Scientist: The target is a bacterial MerR family transcriptional regulator: MDGGAVTKTASEKLYYKIGEIAETLNINTSVLRFWETQFDVLSPSKTRTGHRLYSQYDFEQIKEIYRLLYVQKLTIAGARSRISLKKRDKNRAEADPAELLQGLCHELKELRKLL

The starting nanobody is: QVQLVESGGGLVQPGGSLRLSCAASGSDISKKVVGWYRQAPGKQRELVAHIAKGDIEIYADSVKGRFTISRDNAKNTVYLQMNSLKPEDTAVYYCNERKGKITGPGQTLDESLYSWGQGTQVTVSS

Predicted structure:
């Protein structure tokens, strides 16, 4: 009976324009264009007239990049490394959860030695 | 003139909860990026959370899952619900709102981009 009411609580769009995302985060569109050159995970589609279309996935990546740079205060290189590490861990998790836990534990121990 | 007044701080035991409020005047917070920062003794001020337009919430790793930022546009007020408090959460908590856009893709944010409140003390101690 309640299967059609989900849209009242979900406001996600199929696609976002660059100006909408920039306005939401209160950043210049030039910042988003630069991130596209720096972060492989950020690869929006373009319209026939060249306007960028960001999927929900792209928007989630933009929010994570924003968080790493401005909340966690990482450099762009550091944020890129952090995103690469997440991608590797995701791939290992999909292959074998037990191996993921063991590998994560090992990498945390190695990182601690470098501190 | 933008003015931000924090309240709701206090002394609480570990594992406890507090709700901070930040009442704004002189600006419409529904159209702003508004945030909470904290400063522990001897440390630099750090971002805790902020809420962007469209109620997009962004959190520091240290508070994710324990703190919730929200806003009430009718009251022009931002809240920080703090649950499962730990001694390391002890700090003066400041709210702020961003006055200008971020223009540098990897630059540390300039404090002049924000209007700041006076702060409210939160102490987590047994």
């Amino acid at each position: 009976m309640d299967g059609g009411a989900v849209t009242k609580t979900a406001s996600e769009k199929l696609y976002y324009k660059i100006g909408e995302i920039a306005e939401t985060l209160n950043i210049n569109t030039s910042v988003l264009r630069f991130w596209e050159t720096q972060f492989d995970v950020l690869s929006p589609s373009k319209t026939r007239t060249g306007h960028r279309l960001y999927s929900q996935y792209d928007f989630e990546q933009i929010k994570e990049i924003y968080r790493l740079l401005y909340v966690q205060k990482l450099t762009i290189a550091g944020a890129r490394s952090r995103i690469s590490l997440k991608k590797r861990d995701k791939n290992r998790a999909e292959a074998d959860p037990a191996e993921l836990l063991q590998g994560l534990c090992h990498e945390l121990k190695e990182l601690r030695k470098l501190l | 003139q933008v003015q931000l007044v924090e309240s709701g701080g206090g002394l609480v035991q570990p594992g406890g909860s507090l709700r901070l409020s930040c009442a704004a005047s002189g600006s419409d917070i529904s159209k702003k990026v508004v945030g909470w920062y904290r400063q522990a003794p001897g440390k630099q001020r750090e971002l805790v959370a902020h809420i962007a337009k469209g109620d997009i919430e962004i959190y520091a790793d240290s508070v994710k899952g324990r703190f919730t930022i929200s806003r009430d546009n009718a009251k022009n007020t931002v809240y920080l619900q703090m649950n499962s408090l730990k001694p390391e959460d002890t700090a003066v908590y400041y709210c702020n709102e961003r006055k200008g856009k971020i223009t540098g893709p990897g630059q540390t944010l300039d404090e002049s981009l924000y209007s700041w409140g006076q702060g409210t003390q939160v102490t987590v101690s047994s």

How does it sit?

Colleague: Every structure and binding outcome here is computed from a modeled interface, not measured. With each chain numbered sequentially, CDR2 lies against target helix residues including Tyr66 and Arg67, while CDR3 follows the target's Asn26 to Asn28 loop. Framework Asp61 forms a salt bridge with target Arg67.

Scientist: Is predicted binding stronger or weaker with V33L, I58L and R98V?

Colleague: Stronger, making this candidate the incumbent. In CDR1, Leu33 packs against target Asn26, which valine only grazed. In CDR2, Leu58 adds target Lys63 to its contacts. CDR3 loses Arg98's hydrogen bonds to target Leu25 and Tyr66. Better packing may outweigh that loss, but no mutation is isolated.

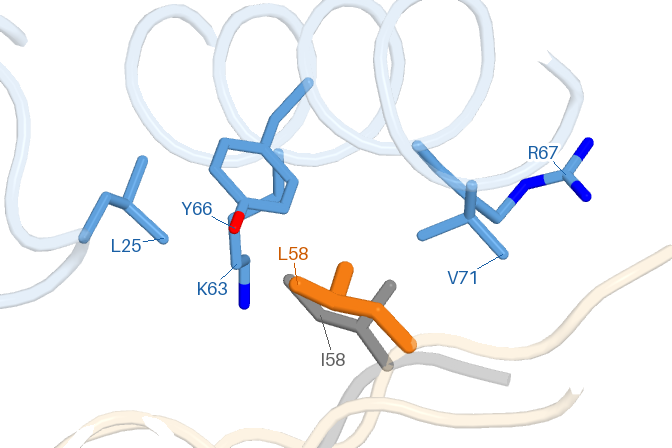
I58L, old side chain gray and new orange, with target Lys63, Tyr66 and Arg67 in blue. Dashes in these pictures mark polar contacts in a single prediction; the text counts only contacts that most of the models share.

Scientist: What is the expected outcome of L33A, V98A and I102L?

Colleague: Much diminished binding is predicted, with no reliable pose. Alanine may forfeit Leu33's packing, while leucine reshapes a CDR3 side chain that fitted against target Ile27 and Tyr70.

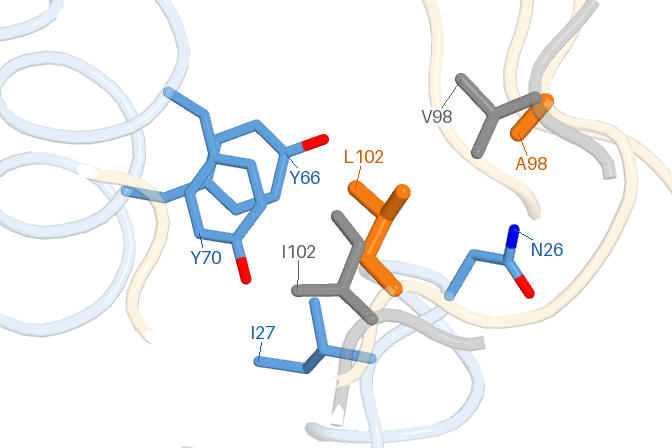
I102L and V98A near target Asn26, Ile27 and Tyr70.

Scientist: Would dropping I56T with G100L mean missing a better binder?

Colleague: No, predicted binding falls sharply, and placement becomes uncertain. Threonine brings polarity where CDR2 packed against target Phe59 and Lys63. Leucine may crowd CDR3 where glycine's backbone bonded to target Asn26.

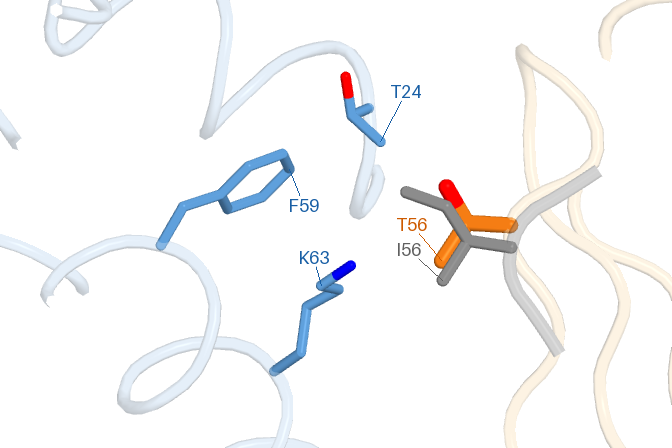
I56T beside target Phe59 and Lys63.

Scientist: Stronger or weaker for K53D, K101R and L109T?

Colleague: Far weaker in the prediction, without a convincing pose. Binder Lys53 and Lys101 both paired with target Glu23, which aspartate could repel. Threonine may also lose Leu109's packing against target Tyr70.

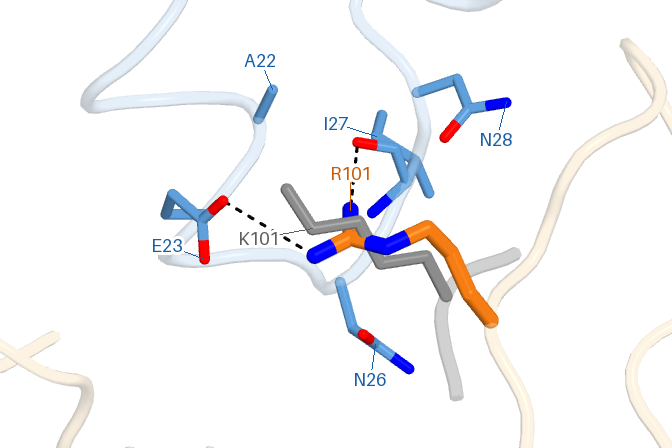
K101R near target Glu23 and Asn26.

Scientist: What should we expect from Y59F, V98L and I102F?

Colleague: Binding is expected to be much poorer. Positions 59 and 98 keep their contacts, and Phe102 additionally reaches target Tyr66, but binder Gly100 loses its hydrogen bond to target Asn26. Extra bulk may displace CDR3.

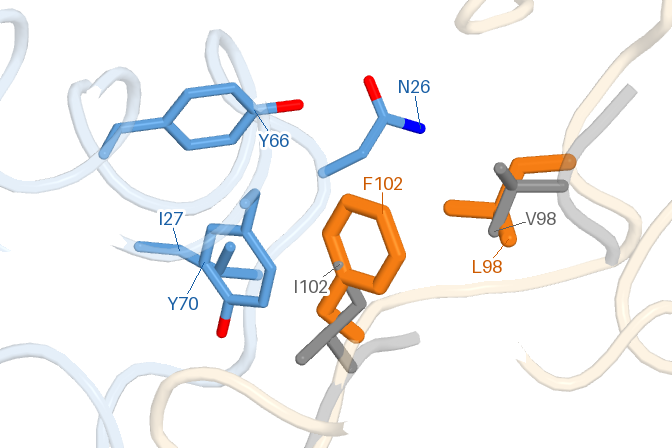
I102F and V98L near target Asn26, Tyr66 and Tyr70.

Scientist: Would skipping L58M with Y59D cost us a better binder?

Colleague: No, modeled binding declines. Methionine trades target Lys63 for Leu25, and Asp59 retains the backbone bond to target Arg67. Contacts even appear elsewhere, so they don't readily explain the decline.

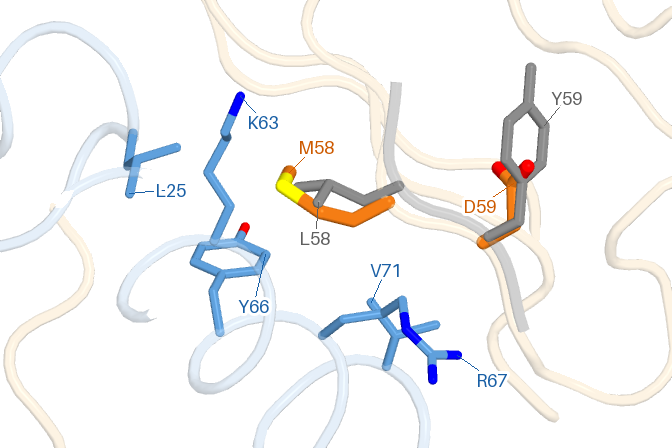
L58M and Y59D near target Leu25, Lys63 and Arg67.

Scientist: Pick the word for Y59F, G100V and G104W: stronger or weaker?

Colleague: Weaker by a wide predicted margin, with no dependable placement. Both CDR3 glycines gain bulk, perhaps preventing the close approach that let Gly100 bond to target Asn26.

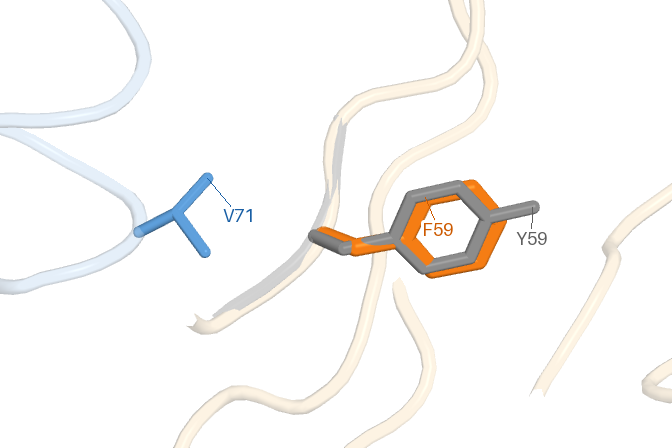
Y59F with target Val71.

Scientist: What is the forecast for L33I with G100R?

Colleague: Predicted binding is greatly reduced. Ile33 still rests against target Asn26, but Arg100 lacks glycine's backbone hydrogen bond to that residue, making it the likelier cause.

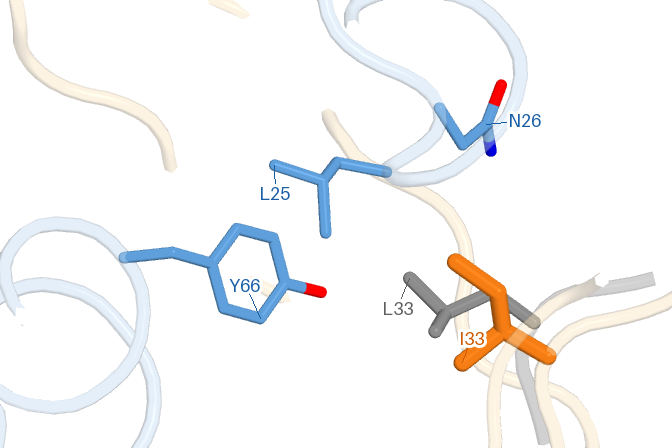
L33I beside target Leu25, Asn26 and Tyr66.

Scientist: Would dropping L33I with Y59L mean missing a better binder?

Colleague: Yes, it is predicted to bind better and becomes the incumbent. Ile33 now contacts target Leu25 and Tyr66 as well as Asn26, while Leu59 keeps the backbone bond to target Arg67. Isoleucine's branching may suit that largely hydrophobic patch, though either mutation could supply the gain.

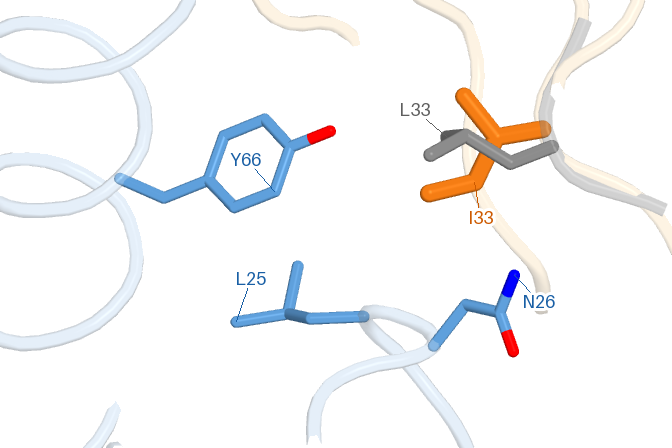
L33I beside target Leu25, Asn26 and Tyr66.

Scientist: Stronger or weaker with A52F and L58I?

Colleague: Much weaker, as modeled. Phe52 packs against target Thr24, Leu25 and Tyr66, where alanine made little contact, and Ile58 keeps leucine's partners. But binder Lys53 leaves target Thr24, and Leu59 loses its backbone bond, suggesting that CDR2 shifts.

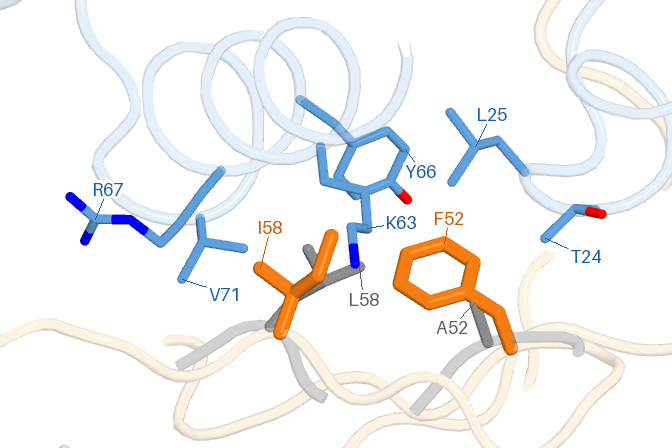
L58I and A52F near target Thr24, Leu25, Tyr66 and Arg67.

Scientist: What is expected of L59Y with T103G?

Colleague: A large predicted loss of binding, which the contacts hardly explain. Tyr59 keeps the bond to target Arg67, and Thr103 only brushed the target. Glycine might loosen CDR3, or Leu59 might matter in itself.

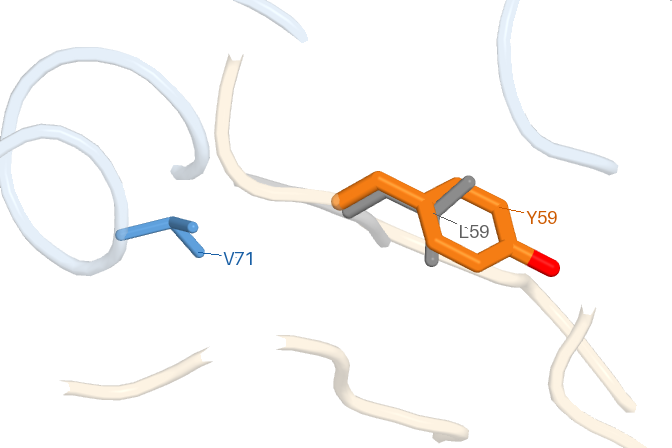
L59Y with target Val71, the old binder laid onto the new pose.

Scientist: Would omitting I33V, K53S and L58Y sacrifice a better binder?

Colleague: No, computed binding drops steeply, leaving no trustworthy pose. Serine cannot replace Lys53's salt bridge to target Glu23, valine offers less packing surface, and tyrosine may crowd target Tyr66 and Arg67.

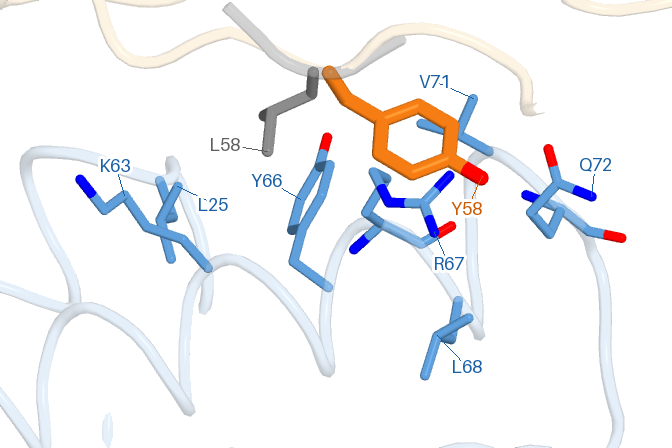
L58Y near target Tyr66 and Arg67, the variant laid onto the earlier design's pose.

Scientist: Stronger or weaker for I102V with P105L?

Colleague: Neither; predicted binding is about equal, so the incumbent stays. Val102 retains target Asn26, Ile27 and Tyr70 but loses the Asn28 bond and Tyr66 packing. Leu105 meets target Phe34 as proline did, suggesting some latitude among aliphatic residues.

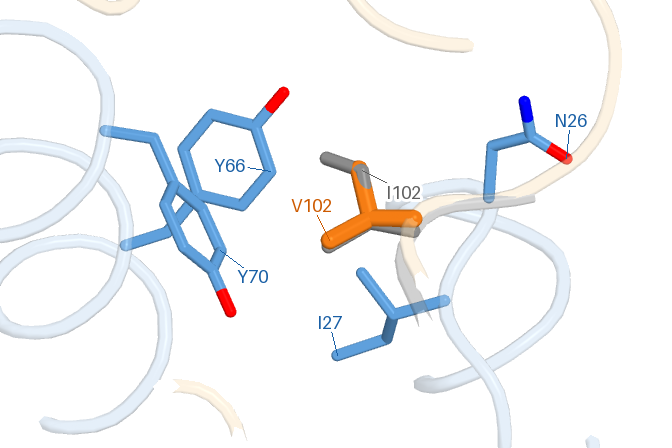
I102V near target Ile27, Tyr66 and Tyr70.

Scientist: What is the likely outcome of H50D with V98H?

Colleague: Binding is predicted to be far weaker. CDR2 loses His50's hydrogen bond to target Tyr66, and His98 makes only glancing contact. An aspartate without a partner may be costly at this surface.

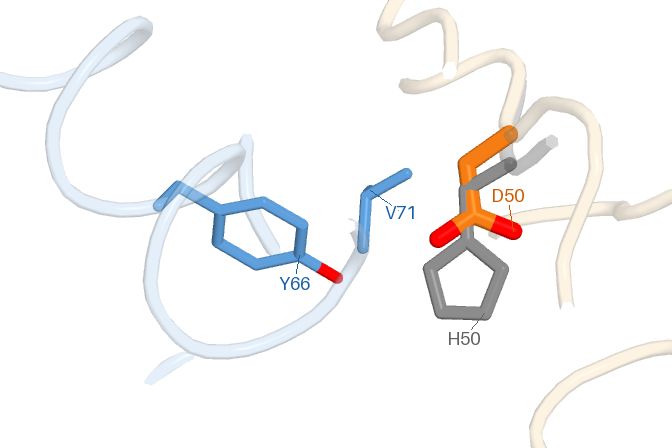
H50D near target Tyr66 and Val71.

Scientist: If I drop L59E with L109Q, do I miss a better binder?

Colleague: No, expected binding is much worse. Glu59 preserves the backbone bond, but CDR3's Gln109 gives up packing against target Tyr70 and merely skims Lys73. Losing that hydrophobic contact plausibly contributes.

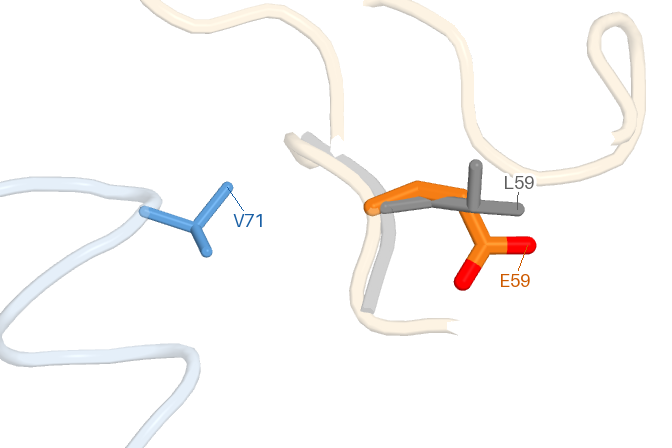
L59E with target Val71.

Scientist: Stronger or weaker with I33V, T103V and E111D?

Colleague: Neither; the prediction is about level, and the incumbent remains. Val33 loses target Leu25 and Tyr66, position 103 stays peripheral, and 111 has no lasting contact. Ile33's extra packing may therefore be dispensable, unless the other mutations compensate.

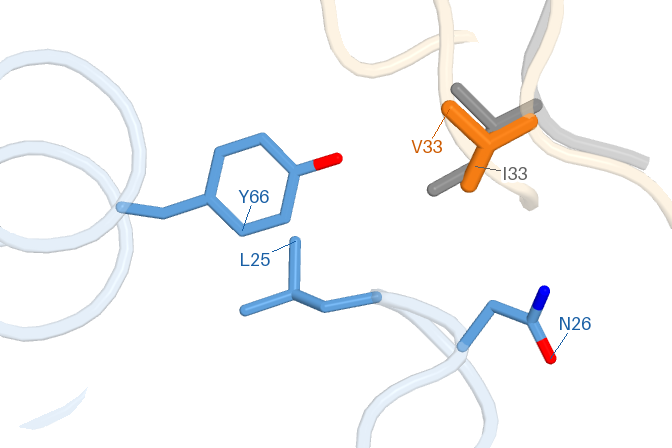
I33V beside target Leu25, Asn26 and Tyr66.

Scientist: What should I33K, L58F and Q107I do?

Colleague: They are expected to diminish binding. Lys33 loses isoleucine's packing, though Phe58 adds target Leu25 and position 107 still only grazes target Tyr70. Framework Lys64 also approaches target Lys86, possibly adding repulsion.

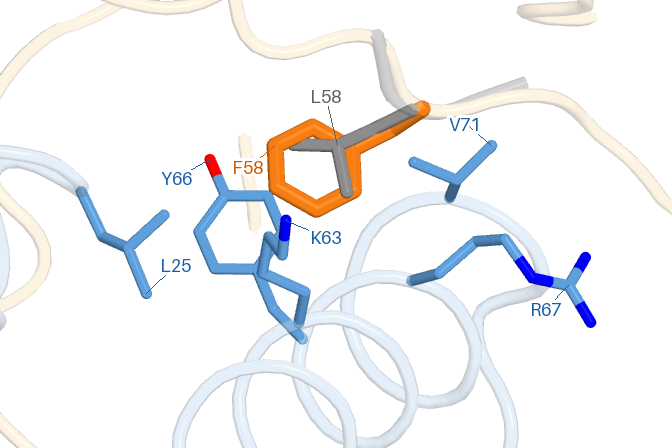
L58F near target Leu25, Lys63, Tyr66 and Arg67.

Scientist: Would leaving out I56R, I102V and G104Y lose a better binder?

Colleague: No, predicted binding is far poorer, with no settled pose. Val102 was tolerated earlier, so suspicion falls on Arg56, positive beside target Lys63, and Tyr104, bulky where glycine skimmed target Val31 and Tyr70.

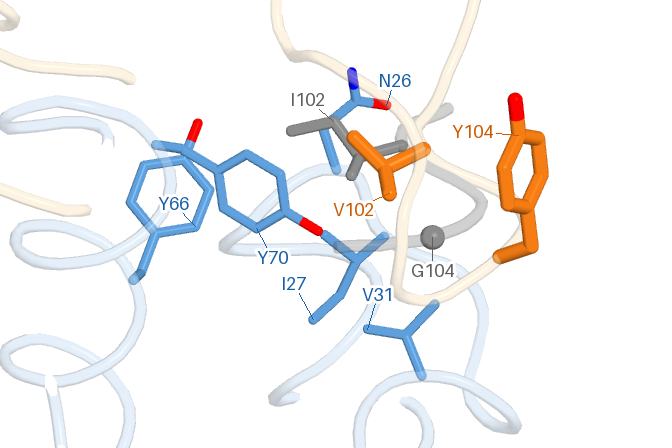
I102V and G104Y near target Ile27, Val31 and Tyr70.

Scientist: Which design comes out best?

Colleague: The one carrying V33I, I58L, Y59L and R98V, with a confident modeled interface and far better predicted binding than the start: QVQLVESGGGLVQPGGSLRLSCAASGSDISKKIVGWYRQAPGKQRELVAHIAKGDIELLADSVKGRFTISRDNAKNTVYLQMNSLKPEDTAVYYCNEVKGKITGPGQTLDESLYSWGQGTQVTVSS

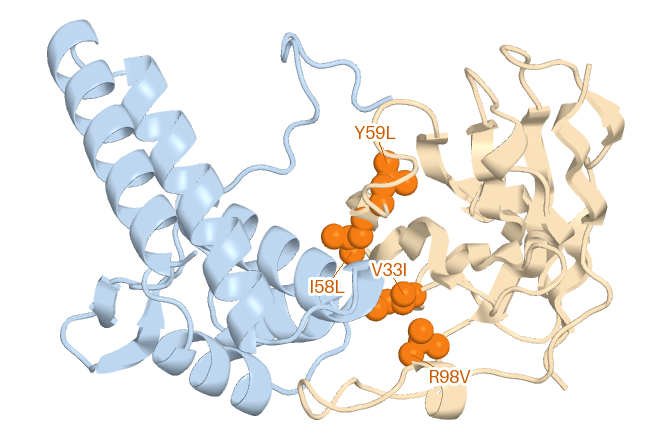
The final complex, target pale blue and binder pale orange, with side chains changed from the start as orange spheres.

Scientist: So what does this target want?

Colleague: The predictions favor moderately sized hydrophobic side chains at binder positions 33, 56 and 58, covering target Leu25, Phe59 and Tyr66, and at 102 and 109 against target Tyr70. Leu59 and Val98 accompany the gains, for less obvious reasons. The favored polar links join binder His50, Lys53 and Asp61 to target Tyr66, Glu23 and Arg67 respectively, although Asp61 is never varied. CDR3's backbone should stay bonded to target Asn26, with glycine at 100.

Because mutations come in groups, individual blame is inferred. Still, the predictions argue against bulk at 52, 100 and 104, an aromatic ring at 102, acids at 50, 53 and 59, and polar replacements at the hydrophobic contacts.